The target is acyl carrier protein from an unclassified Pseudomonas, or possibly one domain of it. The site spans helices and neighboring loops, mixing hydrophobic side chains with an aspartate and several arginines.

The target sequence is: MDREGVTQRVLDALGIILVDKSHIRDNATFAEMLLDDDDVQMLLERLEETFGCQFPQRVRESARKRPDRVSVPVIVDLIMLMGRDLPGRRLRR

The starting binder is a nanobody: EVQLQASGGGLVQPGGSLRLSCAASGIPVSTVFTSWYRQAPGKQREVVATITIFGFALYQDSVEGRFTISRDMAKNTVYLQMNSLKPEDTAVYFCNAIDFDRGDREYWGQGTQVTVSS

This is the structural model for those sequences.
Amino acid sequence: MDREGVTQRVLDALGIILVDKSHIRDNATFAEMLLDDDDVQMLLERLEETFGCQFPQRVRESARKRPDRVSVPVIVDLIMLMGRDLPGRRLRR
Amino acid sequence: EVQLQASGGGLVQPGGSLRLSCAASGIPVSTVFTSWYRQAPGKQREVVATITIFGFALYQDSVEGRFTISRDMAKNTVYLQMNSLKPEDTAVYFCNAIDFDRGDREYWGQGTQVTVSS
Repeated sequence: MDREGVTQRVLDALGIILVDKSHIRDNATFAEMLLDDDDVQMLLERLEETFGCQFPQRVRESARKRPDRVSVPVIVDLIMLMGRDLPGRRLRR
Repeated sequence: EVQLQASGGGLVQPGGSLRLSCAASGIPVSTVFTSWYRQAPGKQREVVATITIFGFALYQDSVEGRFTISRDMAKNTVYLQMNSLKPEDTAVYFCNAIDFDRGDREYWGQGTQVTVSS
């Protein structure tokens, strides 16, 4: 699945989770979309189920501390990275 | 032509520091995922750190808190700052770039030896 397809799945998940959908865009930060801690947890859990992956704990911590630095493209980056068969082990935490 | 040039390895005592550099040419580092891998004798090559296109850094558990991956866009270079080095960090280190926008093309640099020894 290419970046455009992954992006649409992330936007779809955000559309399910957020009551106010007016800030959802393919380049939006978590701060701009007003995600609280529960929203972030729900989003990441849904995406883990959708893509069969596990986000490192560092992602959830970063979203909590600096929601202006975590964005739809960052989440798409991580999904694409975790979906590859790379030599060695998947990065954690 | 895309080339990755890794450098900065050497011999260091436990607790020491080294900075590895991966200078890229033929492709902007802002357009690729860049990773540092390492391979110790008799072991499989493993990913140590990755920086994504949008700048998010990930680390192997054993190096988190000690290693930092970063980029200098002006020099088109990715760094691995390695602090508090341990004998188990001894390995050949490689930089790798993946271009997901161009058919998942993968590029490898030559290895640079890091040896942590008393």

Residues are numbered sequentially along each chain, not by an antibody scheme. All structures and binding outcomes here are computed rather than measured. Each candidate is made from the current lead, initially the starting nanobody.

Would Phe33Leu/Ile53Leu/Phe56Tyr outcompete the current lead for the target? No, it is predicted to lose badly. In the lead, CDR1's Phe33 rests on target Asp77 and Leu81. In CDR2, the Ile53 backbone hydrogen-bonds to Asp77, and Phe56 nestles among target Arg58, Val59, Ser62, Val74 and Leu78. The candidate has no reliable bound structure. A lost ring at 33 or a hydroxyl in greasy surroundings at 56 could hurt, but no single substitution can be blamed.

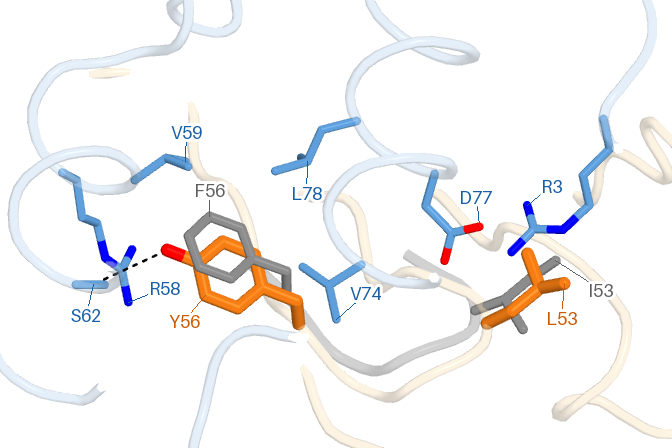
Phe56Tyr and Ile53Leu, with old side chains in gray, new ones in orange, and target residues including Arg58, Val74 and Asp77 in blue. These views use one predicted model apiece and draw its polar contacts as dashes; the text goes by what most predictions agree on, which may be fewer bonds.

Does Thr52His enhance binding to the target? No, it sharply reduces predicted binding. Thr52 in CDR2 sits against target Asp77 and hydrogen-bonds to it. With histidine, the nanobody cannot be placed with confidence, perhaps because the ring needs more room than threonine does.

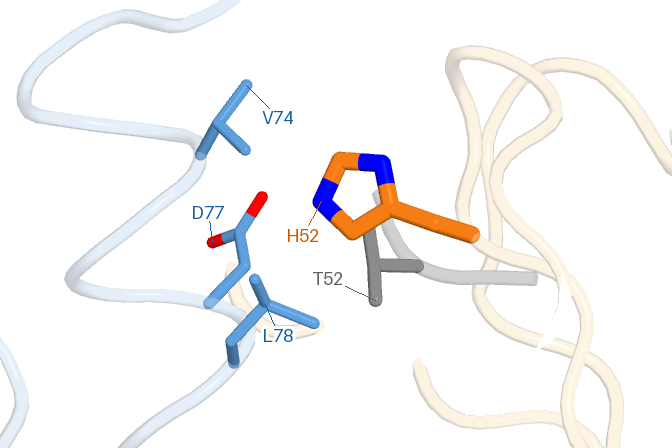
Thr52His beside target Val74, Asp77 and Leu78.

Assuming Thr50Tyr were built, would it beat the current lead? Probably not; it is expected to fall short. Thr50, also in CDR2, touches target Leu81. A much larger tyrosine may crowd that contact, though its modelled placement is too uncertain to tell.

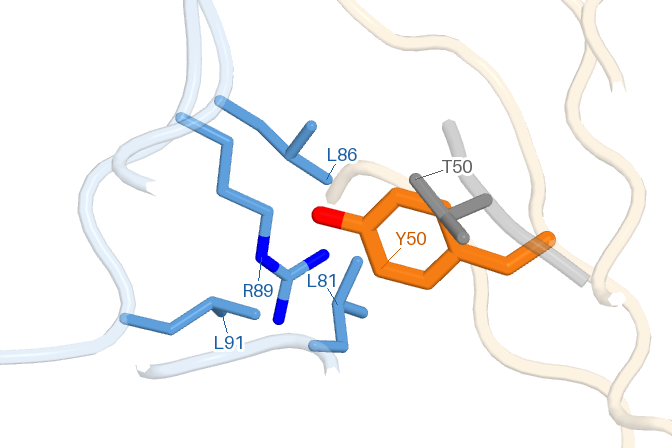
Thr50Tyr with target Leu81, Leu86, Arg89 and Leu91.

Is there any binding benefit from Thr52Lys? None; it is a large predicted liability. Lysine could in principle replace threonine's hydrogen bond to target Asp77 with a salt bridge, yet no convincing complex emerges. The long side chain probably fits poorly, whatever its charge offers.

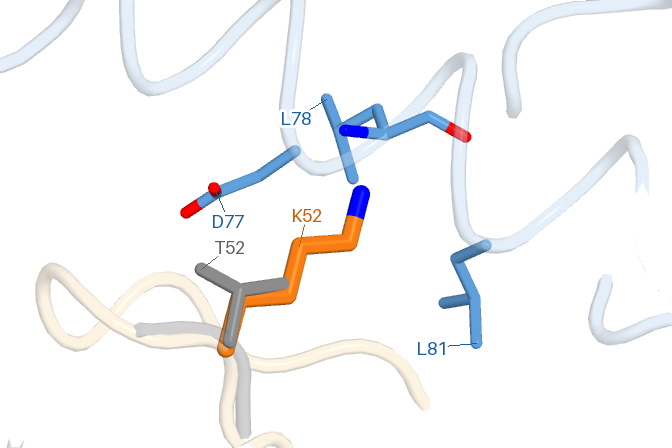
Thr52Lys laid onto the lead's pose, near target Asp77, Leu78 and Leu81.

Is the binder improved by Phe54Trp? It appears not; computed binding worsens greatly. Phe54 in CDR2 lies against target Pro73 and Asp77, and its backbone hydrogen-bonds to Asp77. Tryptophan leaves the binding geometry unresolved, and its double ring may be too broad for this spot.

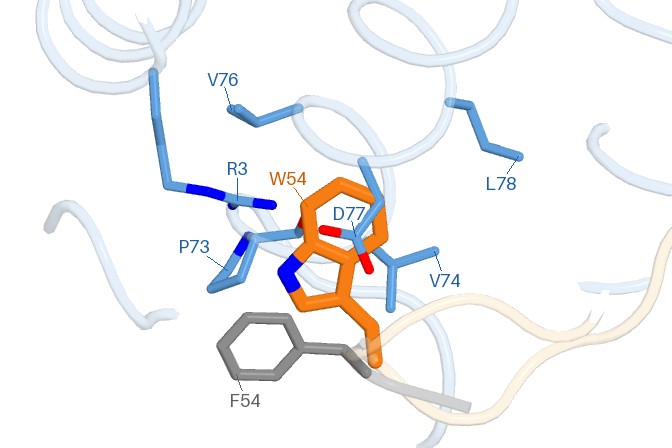
Phe54Trp overlaid on the lead's pose, with target residues including Pro73, Val74 and Asp77.

Would Thr52Ile outcompete the current lead? No, the prediction is that it would lose. Isoleucine is branched like threonine, but it is larger and lacks the hydroxyl that bonds to target Asp77. No trustworthy complex results, though the milder penalty compared with histidine or lysine suggests that shape matters.

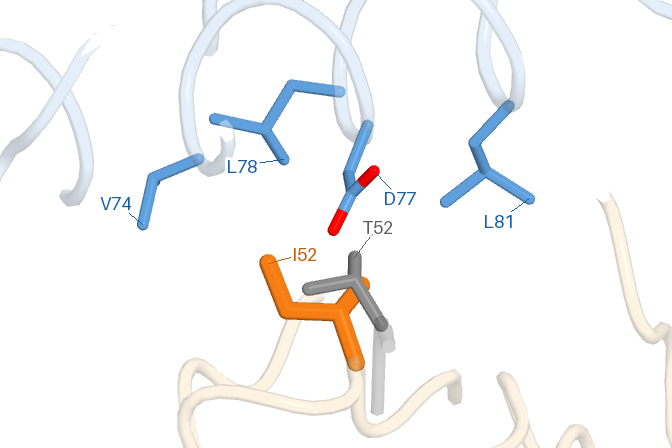
Thr52Ile among target Val74, Asp77, Leu78 and Leu81.

Does Asp104Pro enhance binding? Yes, it enhances modelled binding and becomes the current lead. Asp104 in CDR3 forms a salt bridge with target Arg84, whereas proline simply leans against that arginine, and the nanobody shifts on the target. Proline may usefully stiffen the loop, but the contacts alone do not explain the gain.

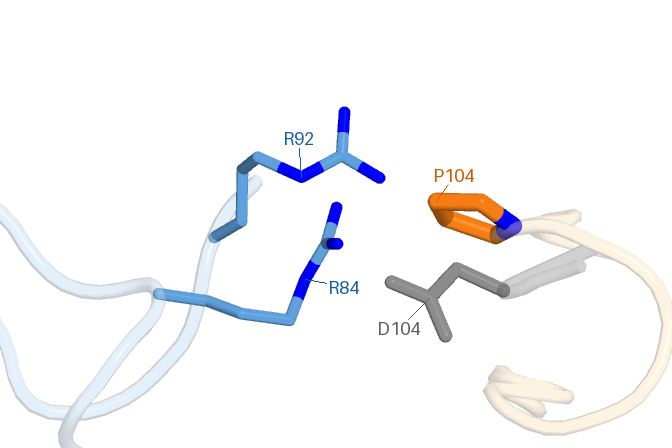
Asp104Pro with target Arg84 and Arg92.

If Phe100Leu were built, would it beat the current lead? Most likely, yes: it is predicted to bind better, and it is kept. Phe100 in CDR3 touches target Met80 and Arg84, while leucine retains only Arg84. The binder moves, bringing its Phe56 back against target Arg58, so the smaller side chain may help by letting CDR2 settle.

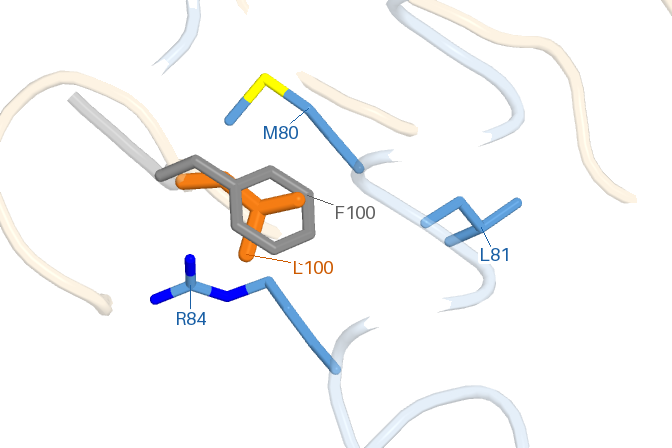
Phe100Leu next to target Met80, Leu81 and Arg84.

Does any binding benefit come from Thr52Val? Yes, a predicted benefit, and valine joins the lead. It gives up the hydrogen bond to target Asp77 but stays against that residue. As the binder repositions, its framework Val47 meets target Asp85, Leu86 and Pro87, while its Phe54 loses packing with Val74 and Asp77 and its Phe56 leaves Arg58. Valine is nearly threonine's size, unlike histidine, lysine and isoleucine, which suggests that compactness matters more here than the hydrogen bond.

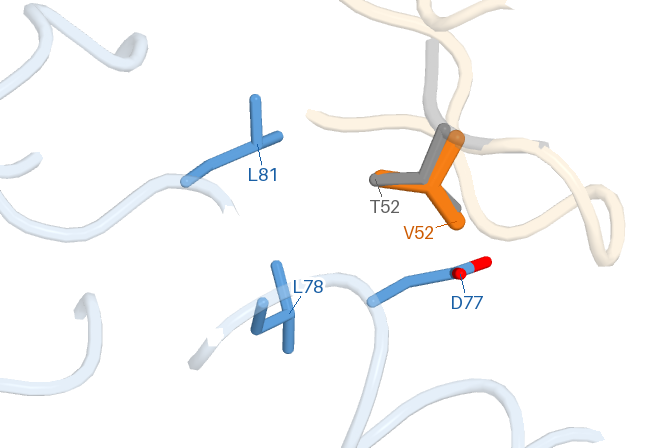
Thr52Val beside target Asp77, Leu78 and Leu81.

Is the binder improved by Phe54Ala? It appears not; predicted binding is about the same, so the lead stands. Alanine keeps the contact with target Pro73 and the backbone bond to Asp77, and adds Val74. Elsewhere, a shift trades contacts with target Asp85 and Leu86 for others with Arg58, Pro87 and Leu91. That rearrangement may offset the missing ring.

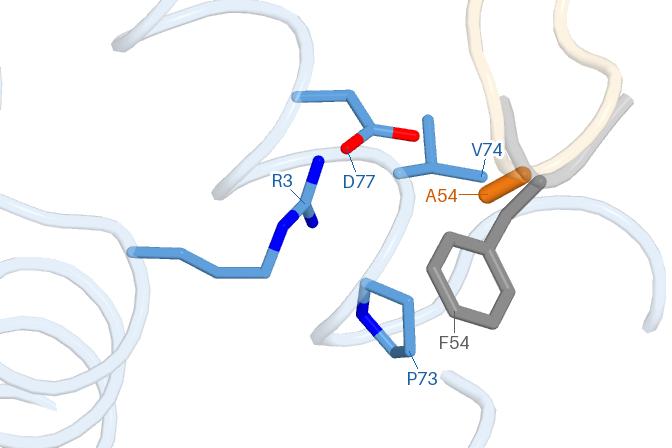
Phe54Ala with target Arg3, Pro73, Val74 and Asp77.

Would Phe54Leu outcompete the current lead? No, it is expected to lose by a wide margin. Where phenylalanine holds target Pro73 and Asp77, leucine yields no dependable binding arrangement. Since alanine is tolerated, lost bulk is an unlikely cause. Leucine's forked shape may be awkward here, but that is a guess.

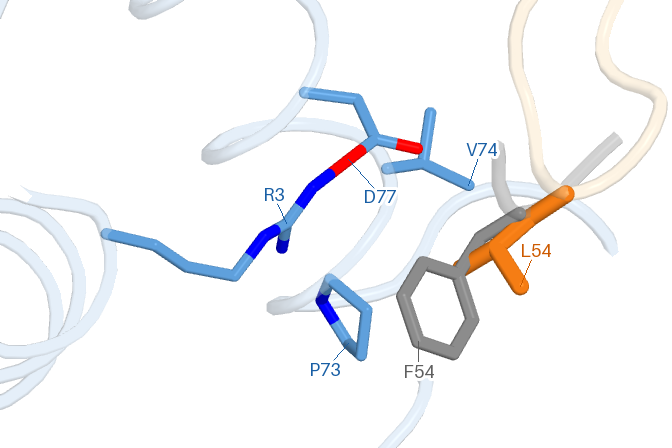
Phe54Leu near target Arg3, Pro73, Val74 and Asp77.

Does Leu58Trp enhance binding? No, it greatly reduces computed binding. The binder's Leu58, in CDR2, touches target Pro56, Arg58, Leu86 and Pro87, while tryptophan meets Leu78 and Leu81 instead. The shifted nanobody gains contacts with target Arg58, Asp77 and Arg84, but its Val47 and Thr50 both leave Leu86. The large ring seems to push the binder off that target loop.

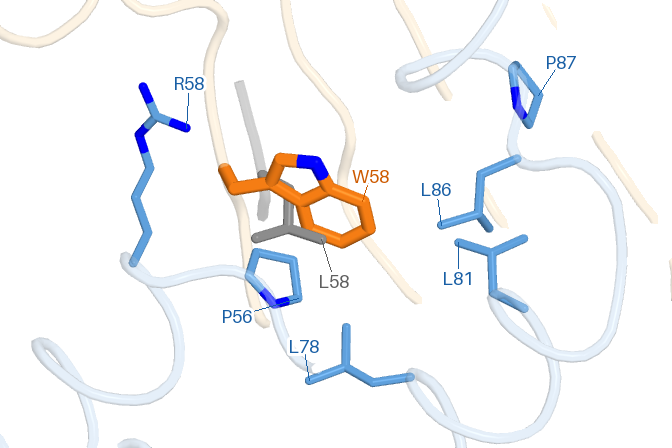
Leu58Trp with target residues including Pro56, Leu78, Leu81 and Leu86.

Assuming Phe54Tyr were built, would it beat the current lead? Most likely, yes; predicted binding improves, and tyrosine is carried forward. It keeps target Pro73 and the backbone bond to Asp77, and restores packing with Val74 and Asp77. The binder's Phe56 and Ala57 engage target Arg58 and its Leu58 reaches Leu78, although Val47 lets go of the target loop. A single flat ring with a polar tip apparently seats CDR2 better, though no hydrogen bond from the hydroxyl is seen.

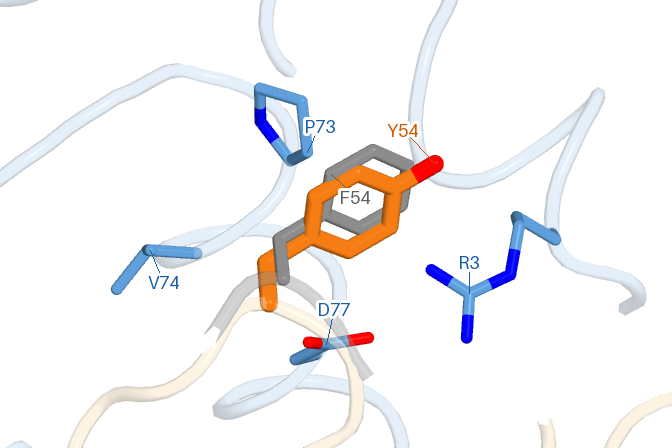
Phe54Tyr alongside target Arg3, Pro73, Val74 and Asp77.

Is there any binding benefit from Ile53Arg? None; it is modelled as a severe liability. Isoleucine bonds to target Asp77 through its backbone. Arginine makes a salt bridge with Asp77 but also brings positive charge close to target Arg3. The binder's Tyr54 loses its backbone bond to Asp77, and Phe56 loses Arg58. Repulsion and these losses probably outweigh the new bridge.

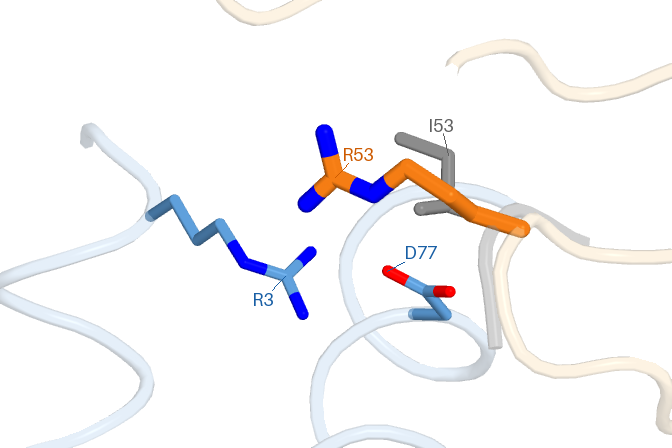
Ile53Arg with target Arg3 and Asp77.

Is the binder improved by Glu106Asp? It appears not; computed binding hardly changes, and glutamate stays. This CDR3 residue pairs with target Arg84 in the starting design but has no stable partner in the current lead. Aspartate finds none either, so shortening the side chain probably has little to disturb.

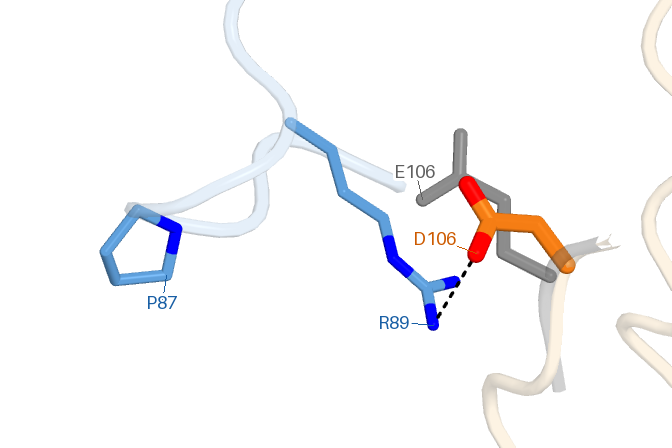
Glu106Asp with target Pro87 and Arg89.

Would Ile53Pro/Ile98Leu/Pro104Asp outcompete the current lead? Yes, it is predicted to, and it takes over. Proline, which has no backbone NH, exchanges position 53's hydrogen bond to target Asp77 for packing. In CDR3, Leu98 rests on target Leu86, which isoleucine only grazes. The restored Asp104 lies against target Arg84 and forms a salt bridge, where proline by now scarcely reaches. The credit cannot be divided among these substitutions.

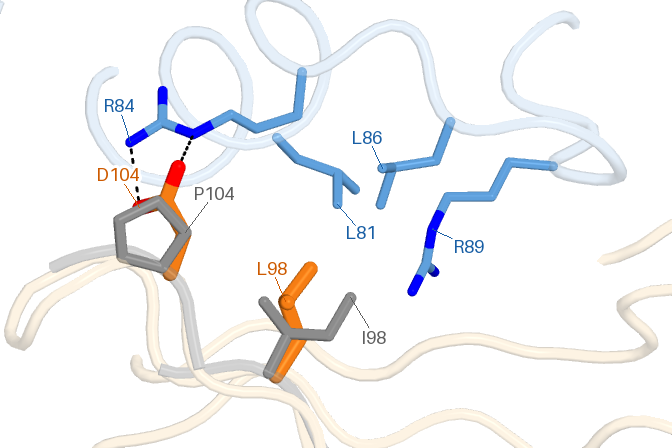
Ile98Leu and Pro104Asp with target Leu81, Arg84, Leu86 and Arg89.

That candidate is the best overall, with a confidently modelled interface and far better predicted binding than the start. Its net changes are Thr52Val/Ile53Pro/Phe54Tyr/Ile98Leu/Phe100Leu.

Its sequence is: EVQLQASGGGLVQPGGSLRLSCAASGIPVSTVFTSWYRQAPGKQREVVATIVPYGFALYQDSVEGRFTISRDMAKNTVYLQMNSLKPEDTAVYFCNALDLDRGDREYWGQGTQVTVSS

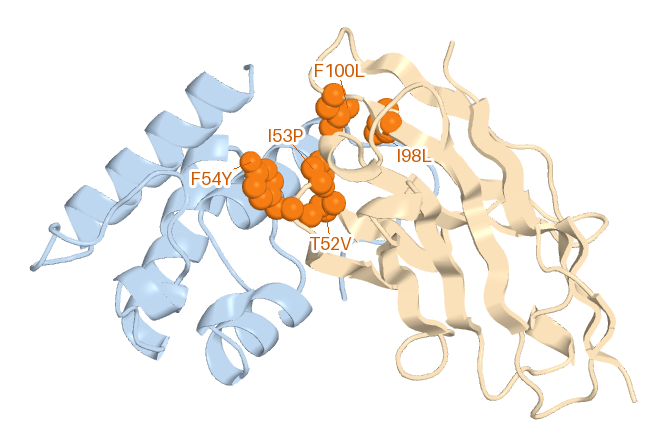
The whole final complex, with the target in pale blue, the binder in pale orange, and side chains that differ from the start as orange spheres.

For this target, the predictions favor a CDR2 fitted closely around target Asp77, with a compact valine at binder position 52 and tyrosine at 54, whose backbone bonds to the aspartate. Proline suits 53, at least in combination. The binder's Phe33, Phe56 and Leu58 cover the hydrophobic surface around target Val74, Leu78 and Leu81, while leucines at 98 and 100 reach target Leu86 and Met80. Acidic residues meet the arginines: binder Glu64, Asp101 and Asp104 pair with target Arg58, Arg3 and Arg84 respectively, although the preference at 104 may depend on the rest of the design. The binder's Ser35 and Tyr37 add hydrogen bonds to target Arg89.

The predictions disfavor extra bulk at binder positions 50, 52 and 58, tryptophan or leucine at 54, and positive side chains at 52 or 53, despite the target's nearby aspartate.